Scientist: The target is the peptidoglycan-binding protein LysM from Alphaproteobacteria: MVVTLDIQQPQPYDLVTETIQIAGMAAAFEGTMTVRLSDGHDEFATHIQVGATGLKQFQGAVTVPPETAFTLSRVFLTLADDTGNENGPKVTIPILYGPLILPGYSGWQPYTVQPGDTLIGVAQRMYGTPDYGPIFAANQDILDNANEIYSGQVLRIPRNDI

The starting nanobody, numbered sequentially, is: QVQLVESGGGLVQAGGSLRLSCAASGRTSGIVQLGWFRQAPGKERDIVAAIITSDGSTYYADSVKGRFTISRDNAKNTVYLQMNSLKPEDTAVYYCNAERGISGTNGSLFSWGQGTQVTVSS

The two are predicted to dock like this:
Amino acid sequence: MVVTLDIQQPQPYDLVTETIQIAGMAAAFEGTMTVRLSDGHDEFATHIQVGATGLKQFQGAVTVPPETAFTLSRVFLTLADDTGNENGPKVTIPILYGPLILPGYSGWQPYTVQPGDTLIGVAQRMYGTPDYGPIFAANQDILDNANEIYSGQVLRIPRNDI
Amino acid sequence: QVQLVESGGGLVQAGGSLRLSCAASGRTSGIVQLGWFRQAPGKERDIVAAIITSDGSTYYADSVKGRFTISRDNAKNTVYLQMNSLKPEDTAVYYCNAERGISGTNGSLFSWGQGTQVTVSS
Repeated sequence: MVVTLDIQQPQPYDLVTETIQIAGMAAAFEGTMTVRLSDGHDEFATHIQVGATGLKQFQGAVTVPPETAFTLSRVFLTLADDTGNENGPKVTIPILYGPLILPGYSGWQPYTVQPGDTLIGVAQRMYGTPDYGPIFAANQDILDNANEIYSGQVLRIPRNDI
Repeated sequence: QVQLVESGGGLVQAGGSLRLSCAASGRTSGIVQLGWFRQAPGKERDIVAAIITSDGSTYYADSVKGRFTISRDNAKNTVYLQMNSLKPEDTAVYYCNAERGISGTNGSLFSWGQGTQVTVSS
């Protein structure tokens, strides 16, 4: 298989902090890549330096500046091997921007839904408040509405204390 | 944050003219560049024209040079695109865009309007 540009980290719908670790594979790369982060109305764009970590493997990081004013927590990350040619390889994935989901976001823990659970009950247990908003936002890839959770589902519970 | 609201789009026959307006509000003093982009169906969003706020320098895509003029009214925080000699290939949603630089980095922040449709019939 020939892979021109592929993102391995983050994966689609990963919950990220303001510093986003980026890793993947490219058939060739020049050490600089373009990163764009957009919620459709507000966008941050920059260049990052990436280093080789193995055969055709690379890694780098991007820090989202605090001035970035996303209003939607699902943010599209576009990575491009930009050499001044607009036809160069690029890939776009959705990610979940943790700082917008939970103030002070530092990570998440898994929770397996138990029989009889509601998001309100899980929020009360995990946060001491019925405010399930952060949990719903952190699981946008599997939850269509807050009233429909099912035993056995694994939820990401955002935390600001880890 | 900068909010941008476009107006002035519509349906026009080839050879005609339209004037687009974009009103900026919010943190407008930090804007270093204002511009117009367009997106035709099935295509990516492309730059049309831009103006640098510090000195008024302008940029135009080759496809619009001589036909389109970008201008700015600093007193009203408004940027305009005068579009003359319109062609069917100018049909697109036109977006206003504001760029703010970030001190200490090579990155930029962009704010986008919701867009205004321009349709040029033959």

How does it sit?

Colleague: All structures and binding effects here are computed, and no binder has been made or tested. CDR3 runs along a target strand, with binder S108, F110 and framework W112 pairing backbone to backbone with target A45, E43 and H41. Binder I102 and L109 rest against target F44. Binder N106 and S111 hydrogen-bond to target T46 and D42 respectively, and binder E44 forms a salt bridge with target K90.

Scientist: Is this binder improved by G107A?

Colleague: It appears not; predicted binding worsens sharply. The CDR3 glycine only grazes target F44, A45 and T46, yet alanine leaves no reliable pose. The loop may need glycine's flexibility or small size.

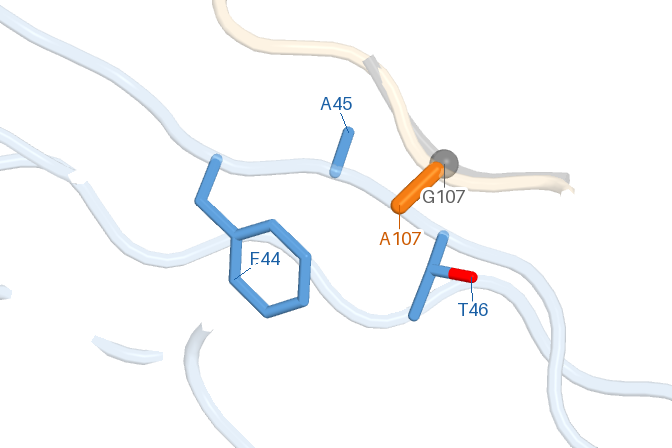
G107A near target F44, A45 and T46, with the old side chain gray, the new orange and target residues blue. Dashes in these pictures mark polar contacts in a single prediction; the description keeps to bonds found in a majority of the models.

Scientist: How would you categorise I102L+G107F+L109F+S111G?

Colleague: Strongly affinity-reducing, by prediction. No dependable placement emerges. Both side chains packing on target F44 change and the hydroxyl bonding to D42 goes, though losing the binder's glycine could be enough.

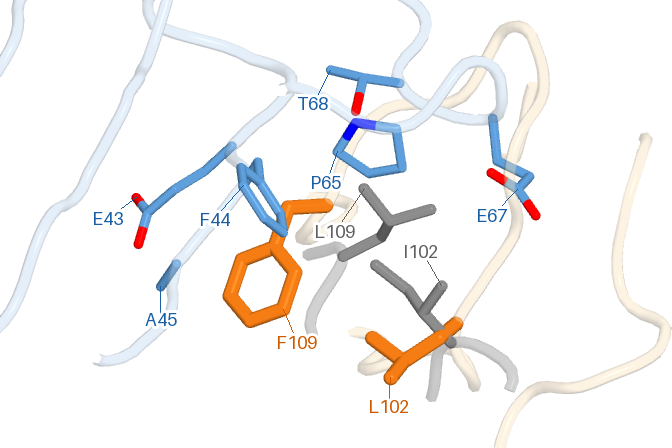
I102L and L109F, overlaid on the parent's pose, near target F44, P65 and E67.

Scientist: Does S111I make this binder stickier?

Colleague: No, it is predicted to be far less sticky, with no settled pose. Isoleucine cannot reproduce serine's hydrogen bond and probably puts a greasy group against the carboxylate of target D42.

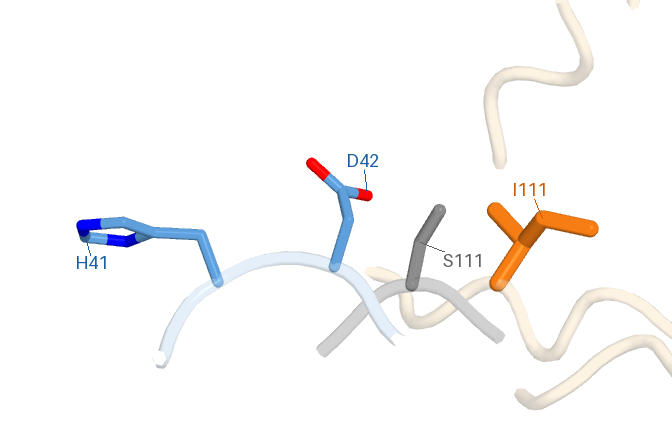
S111I beside target H41 and D42.

Scientist: Is the binder improved by S111K?

Colleague: It appears so, in the prediction. Lysine packs against target D42 and turns the hydrogen bond into a salt bridge, which seems to outweigh binder Q1 losing its bond to the backbone of target A69. This becomes the parent.

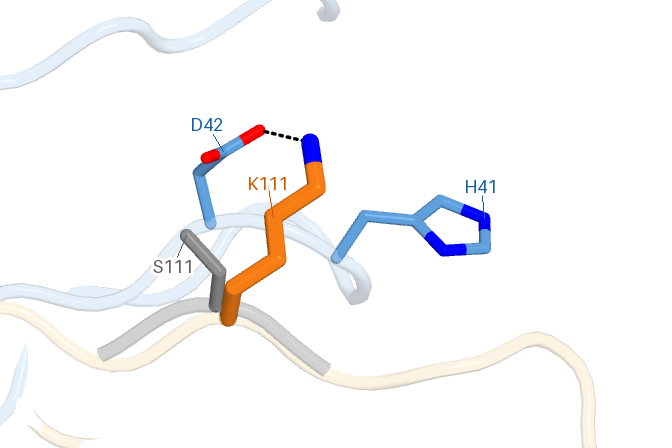
S111K beside target H41 and D42.

Scientist: Which category fits F110D?

Colleague: Affinity-reducing, with a large predicted loss and no trustworthy pose. The phenylalanine lies on target E43 and A45. Aspartate removes that cover and would bring a negative charge close to E43.

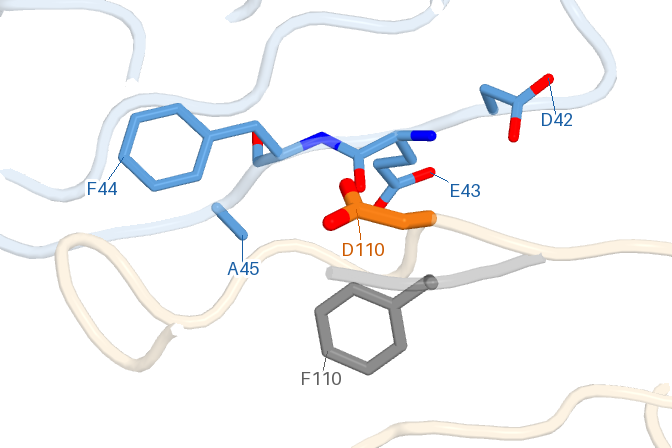
F110D, overlaid on the parent's pose, near target E43 and A45.

Scientist: Does L109T make it stickier?

Colleague: No, much less sticky, as modelled. Leucine nestles against target F44, E67 and T68, whereas threonine only brushes them. It is probably too short and polar to fill that space.

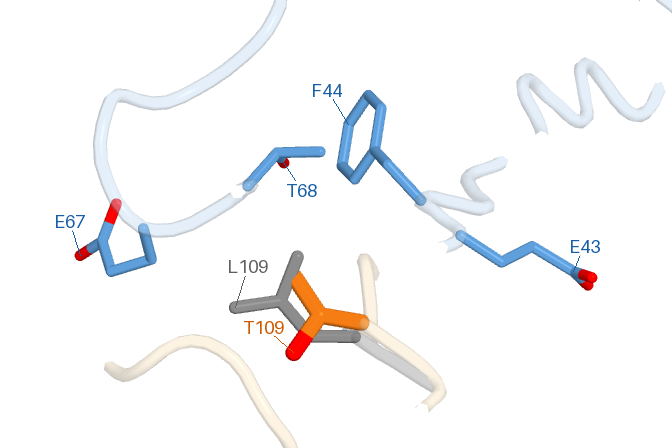
L109T among target E43, F44, E67 and T68.

Scientist: Is it improved by L109Y+F110H+K111H?

Colleague: It appears not; computed binding is far worse, and the placement uncertain. The leucine against target F44, the phenylalanine over E43 and the lysine paired with D42 all change together, so none can be singled out.

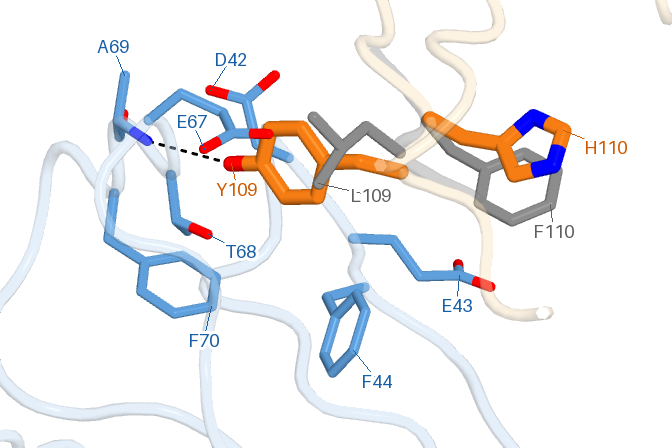
L109Y and F110H near target D42, E43, F44, E67 and T68.

Scientist: How do you classify I102V+N106S+G107R+F110H?

Colleague: As heavily affinity-reducing in the model, which finds no convincing pose. The side chains reaching target F44 and T46 shorten, a more polar ring faces E43, and the binder's glycine goes. Any of these could contribute.

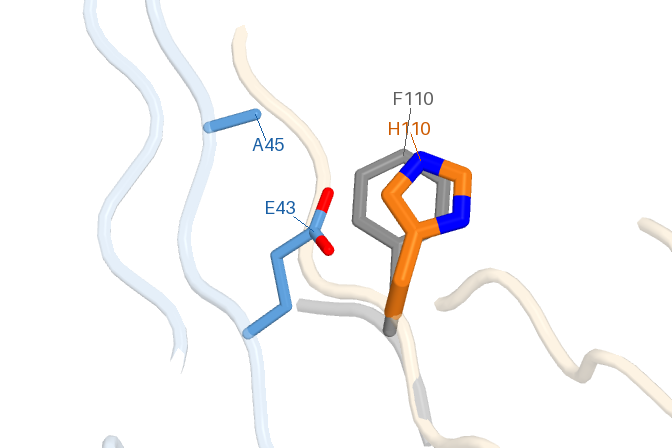
F110H, overlaid on the parent's pose, near target E43 and A45.

Scientist: Does I102E+N106D+F110W make it stickier?

Colleague: No, far less sticky by prediction, without a clear pose. Acids replace the residues touching target F44, P65 and T46, perhaps unwelcome on an already acidic face. The larger ring's own effect cannot be separated.

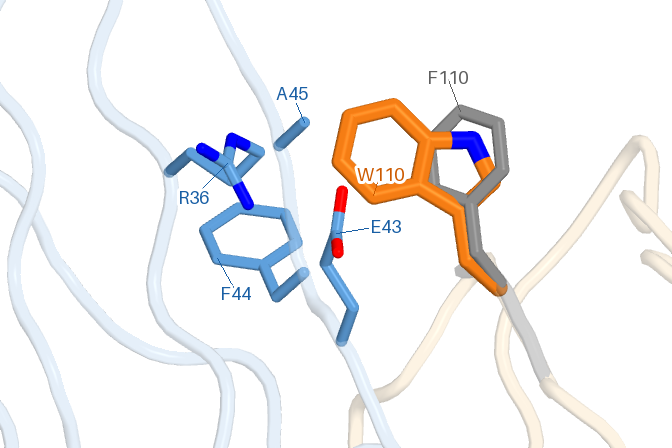
F110W, overlaid on the parent's pose, near target R36, E43 and A45.

Scientist: Is it improved by K111E?

Colleague: It appears not; predicted binding falls steeply and no stable placement is found. Lysine's salt bridge with target D42 would give way to repulsion between acids. Serine and lysine can both donate a hydrogen bond there, which glutamate and isoleucine side chains cannot.

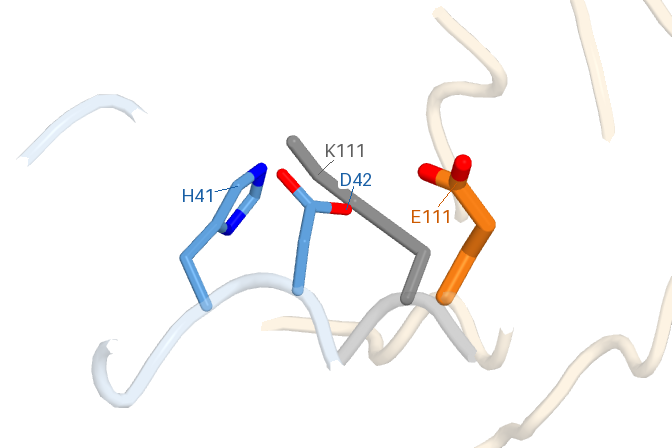
K111E beside target H41 and D42.

Scientist: How would you categorise Q33R+I102L+N106E+S108K?

Colleague: Affinity-enhancing, as computed, so this is the new parent. Binder L102 keeps its packing on target F44 and P65 and adds E67, while K108 preserves the backbone bond to A45. Binder E106 gives up the hydrogen bond to target T46, and R33 in CDR1 makes no lasting contact. Extra packing or positive charge may help, but no replacement is isolated.

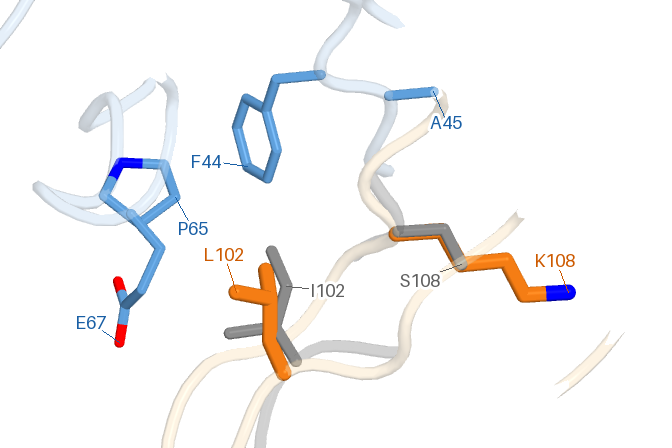
I102L and S108K near target F44, A45, P65 and E67.

Scientist: Does F110R make it stickier?

Colleague: No, it is expected to be much less sticky. Arginine keeps the backbone bond and packing with target E43 and even adds a salt bridge. However, packing on A45 disappears, as does a hydrogen bond from binder W112 to E43. With both aspartate and arginine faring poorly, the position seems to prefer a nonpolar ring to either charge.

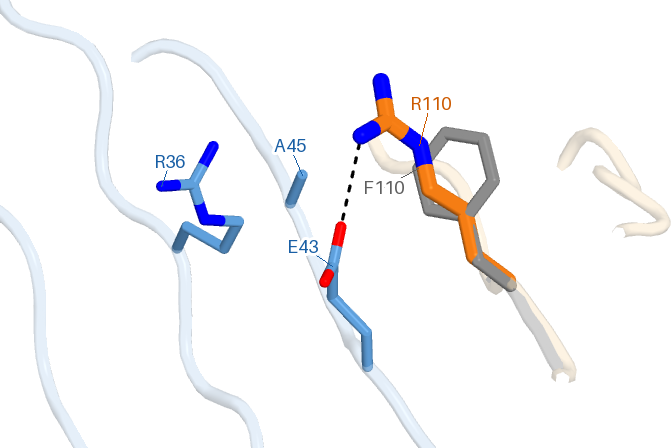
F110R near target R36, E43 and A45.

Scientist: Is it improved by R100Y+G107H+K108V?

Colleague: It appears not; modelled binding is far weaker, with no reliable pose. Binder R100 has no persistent contact in the parent, and K108 bonds to target A45 through its backbone. Given the alanine result, losing G107 is a plausible cause.

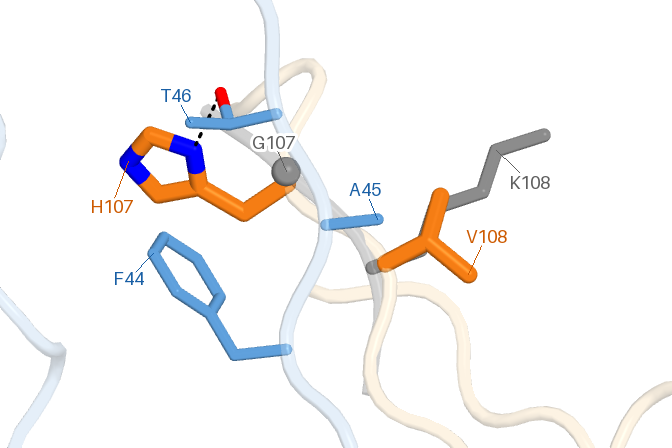
G107H and K108V near target F44, A45 and T46.

Scientist: Which category fits L102R+E106V+F110W?

Colleague: Affinity-reducing, by a wide predicted margin, and the placement is unresolved. Arginine would put charge where leucine meets target F44 and P65, and tryptophan may crowd E43 and A45. Valine replaces a glutamate that only skims the target. Their shares are unknown.

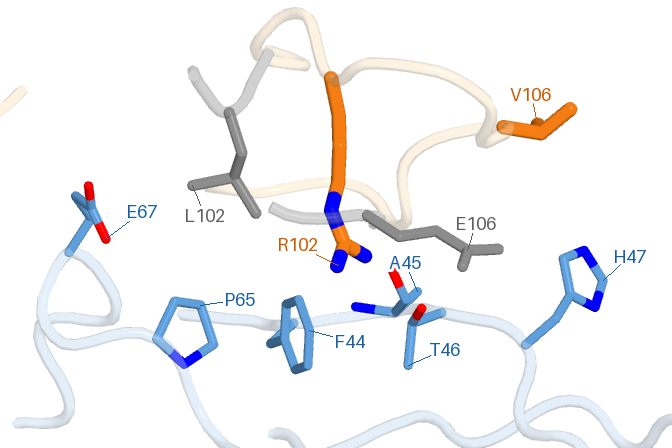
L102R and E106V, overlaid on the parent's pose, near target F44, T46, P65 and E67.

Scientist: Does V32I+G101S+K111S make it stickier?

Colleague: Yes, stickier by prediction, and it is carried forward. Neither binder I32 nor S101 touches the target consistently, and the restored S111 hydrogen-bonds to target D42. Binder R100 now takes over the salt bridge with D42 and bonds to the backbones of E67 and T68. The loop may shift, or lysine's departure may make room, but no single replacement can be credited.

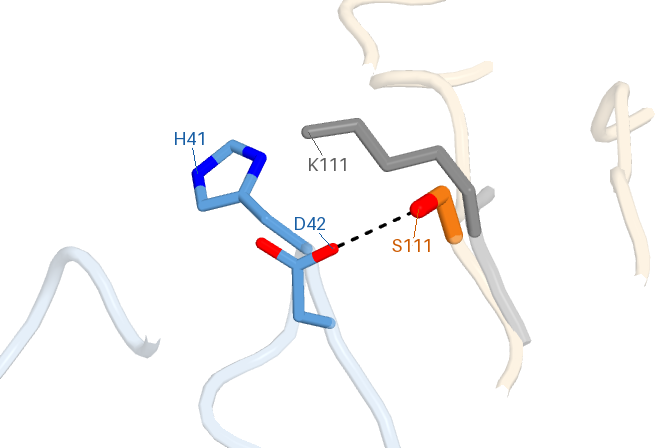
K111S beside target H41 and D42.

Scientist: Which design is best overall?

Colleague: That one, with a confidently modelled interface and far better predicted binding than the start. It carries V32I+Q33R+G101S+I102L+N106E+S108K: QVQLVESGGGLVQAGGSLRLSCAASGRTSGIIRLGWFRQAPGKERDIVAAIITSDGSTYYADSVKGRFTISRDNAKNTVYLQMNSLKPEDTAVYYCNAERSLSGTEGKLFSWGQGTQVTVSS

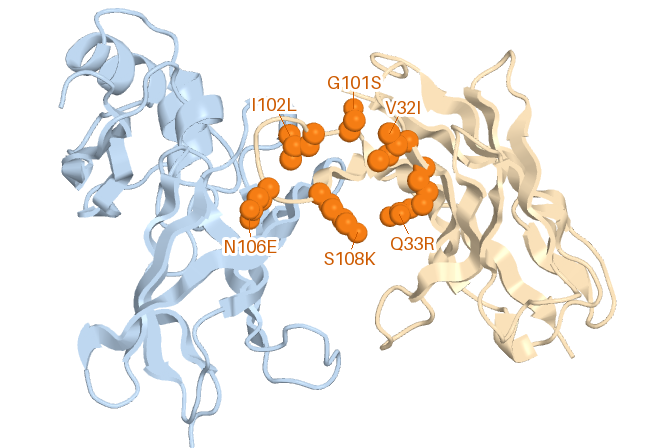
The final complex, with the target pale blue, the binder pale orange and side chains differing from the start as orange spheres.

Scientist: So what does this target want?

Colleague: The predictions favor keeping binder positions 108, 110 and 112 paired through their backbones with target A45, E43 and H41, with glycine at 107. They favor leucine or isoleucine at 102 and leucine at 109 against target F44, and phenylalanine at 110 over E43. Target D42 suits a hydrogen-bond donor at 111 and a positive partner, either K111 or, in the best design, R100 alongside S111. Binder E44 retains its salt bridge with target K90. The predictions disfavor replacing G107, a small polar residue at 109, either charge at 110, and a greasy or acidic side chain at 111.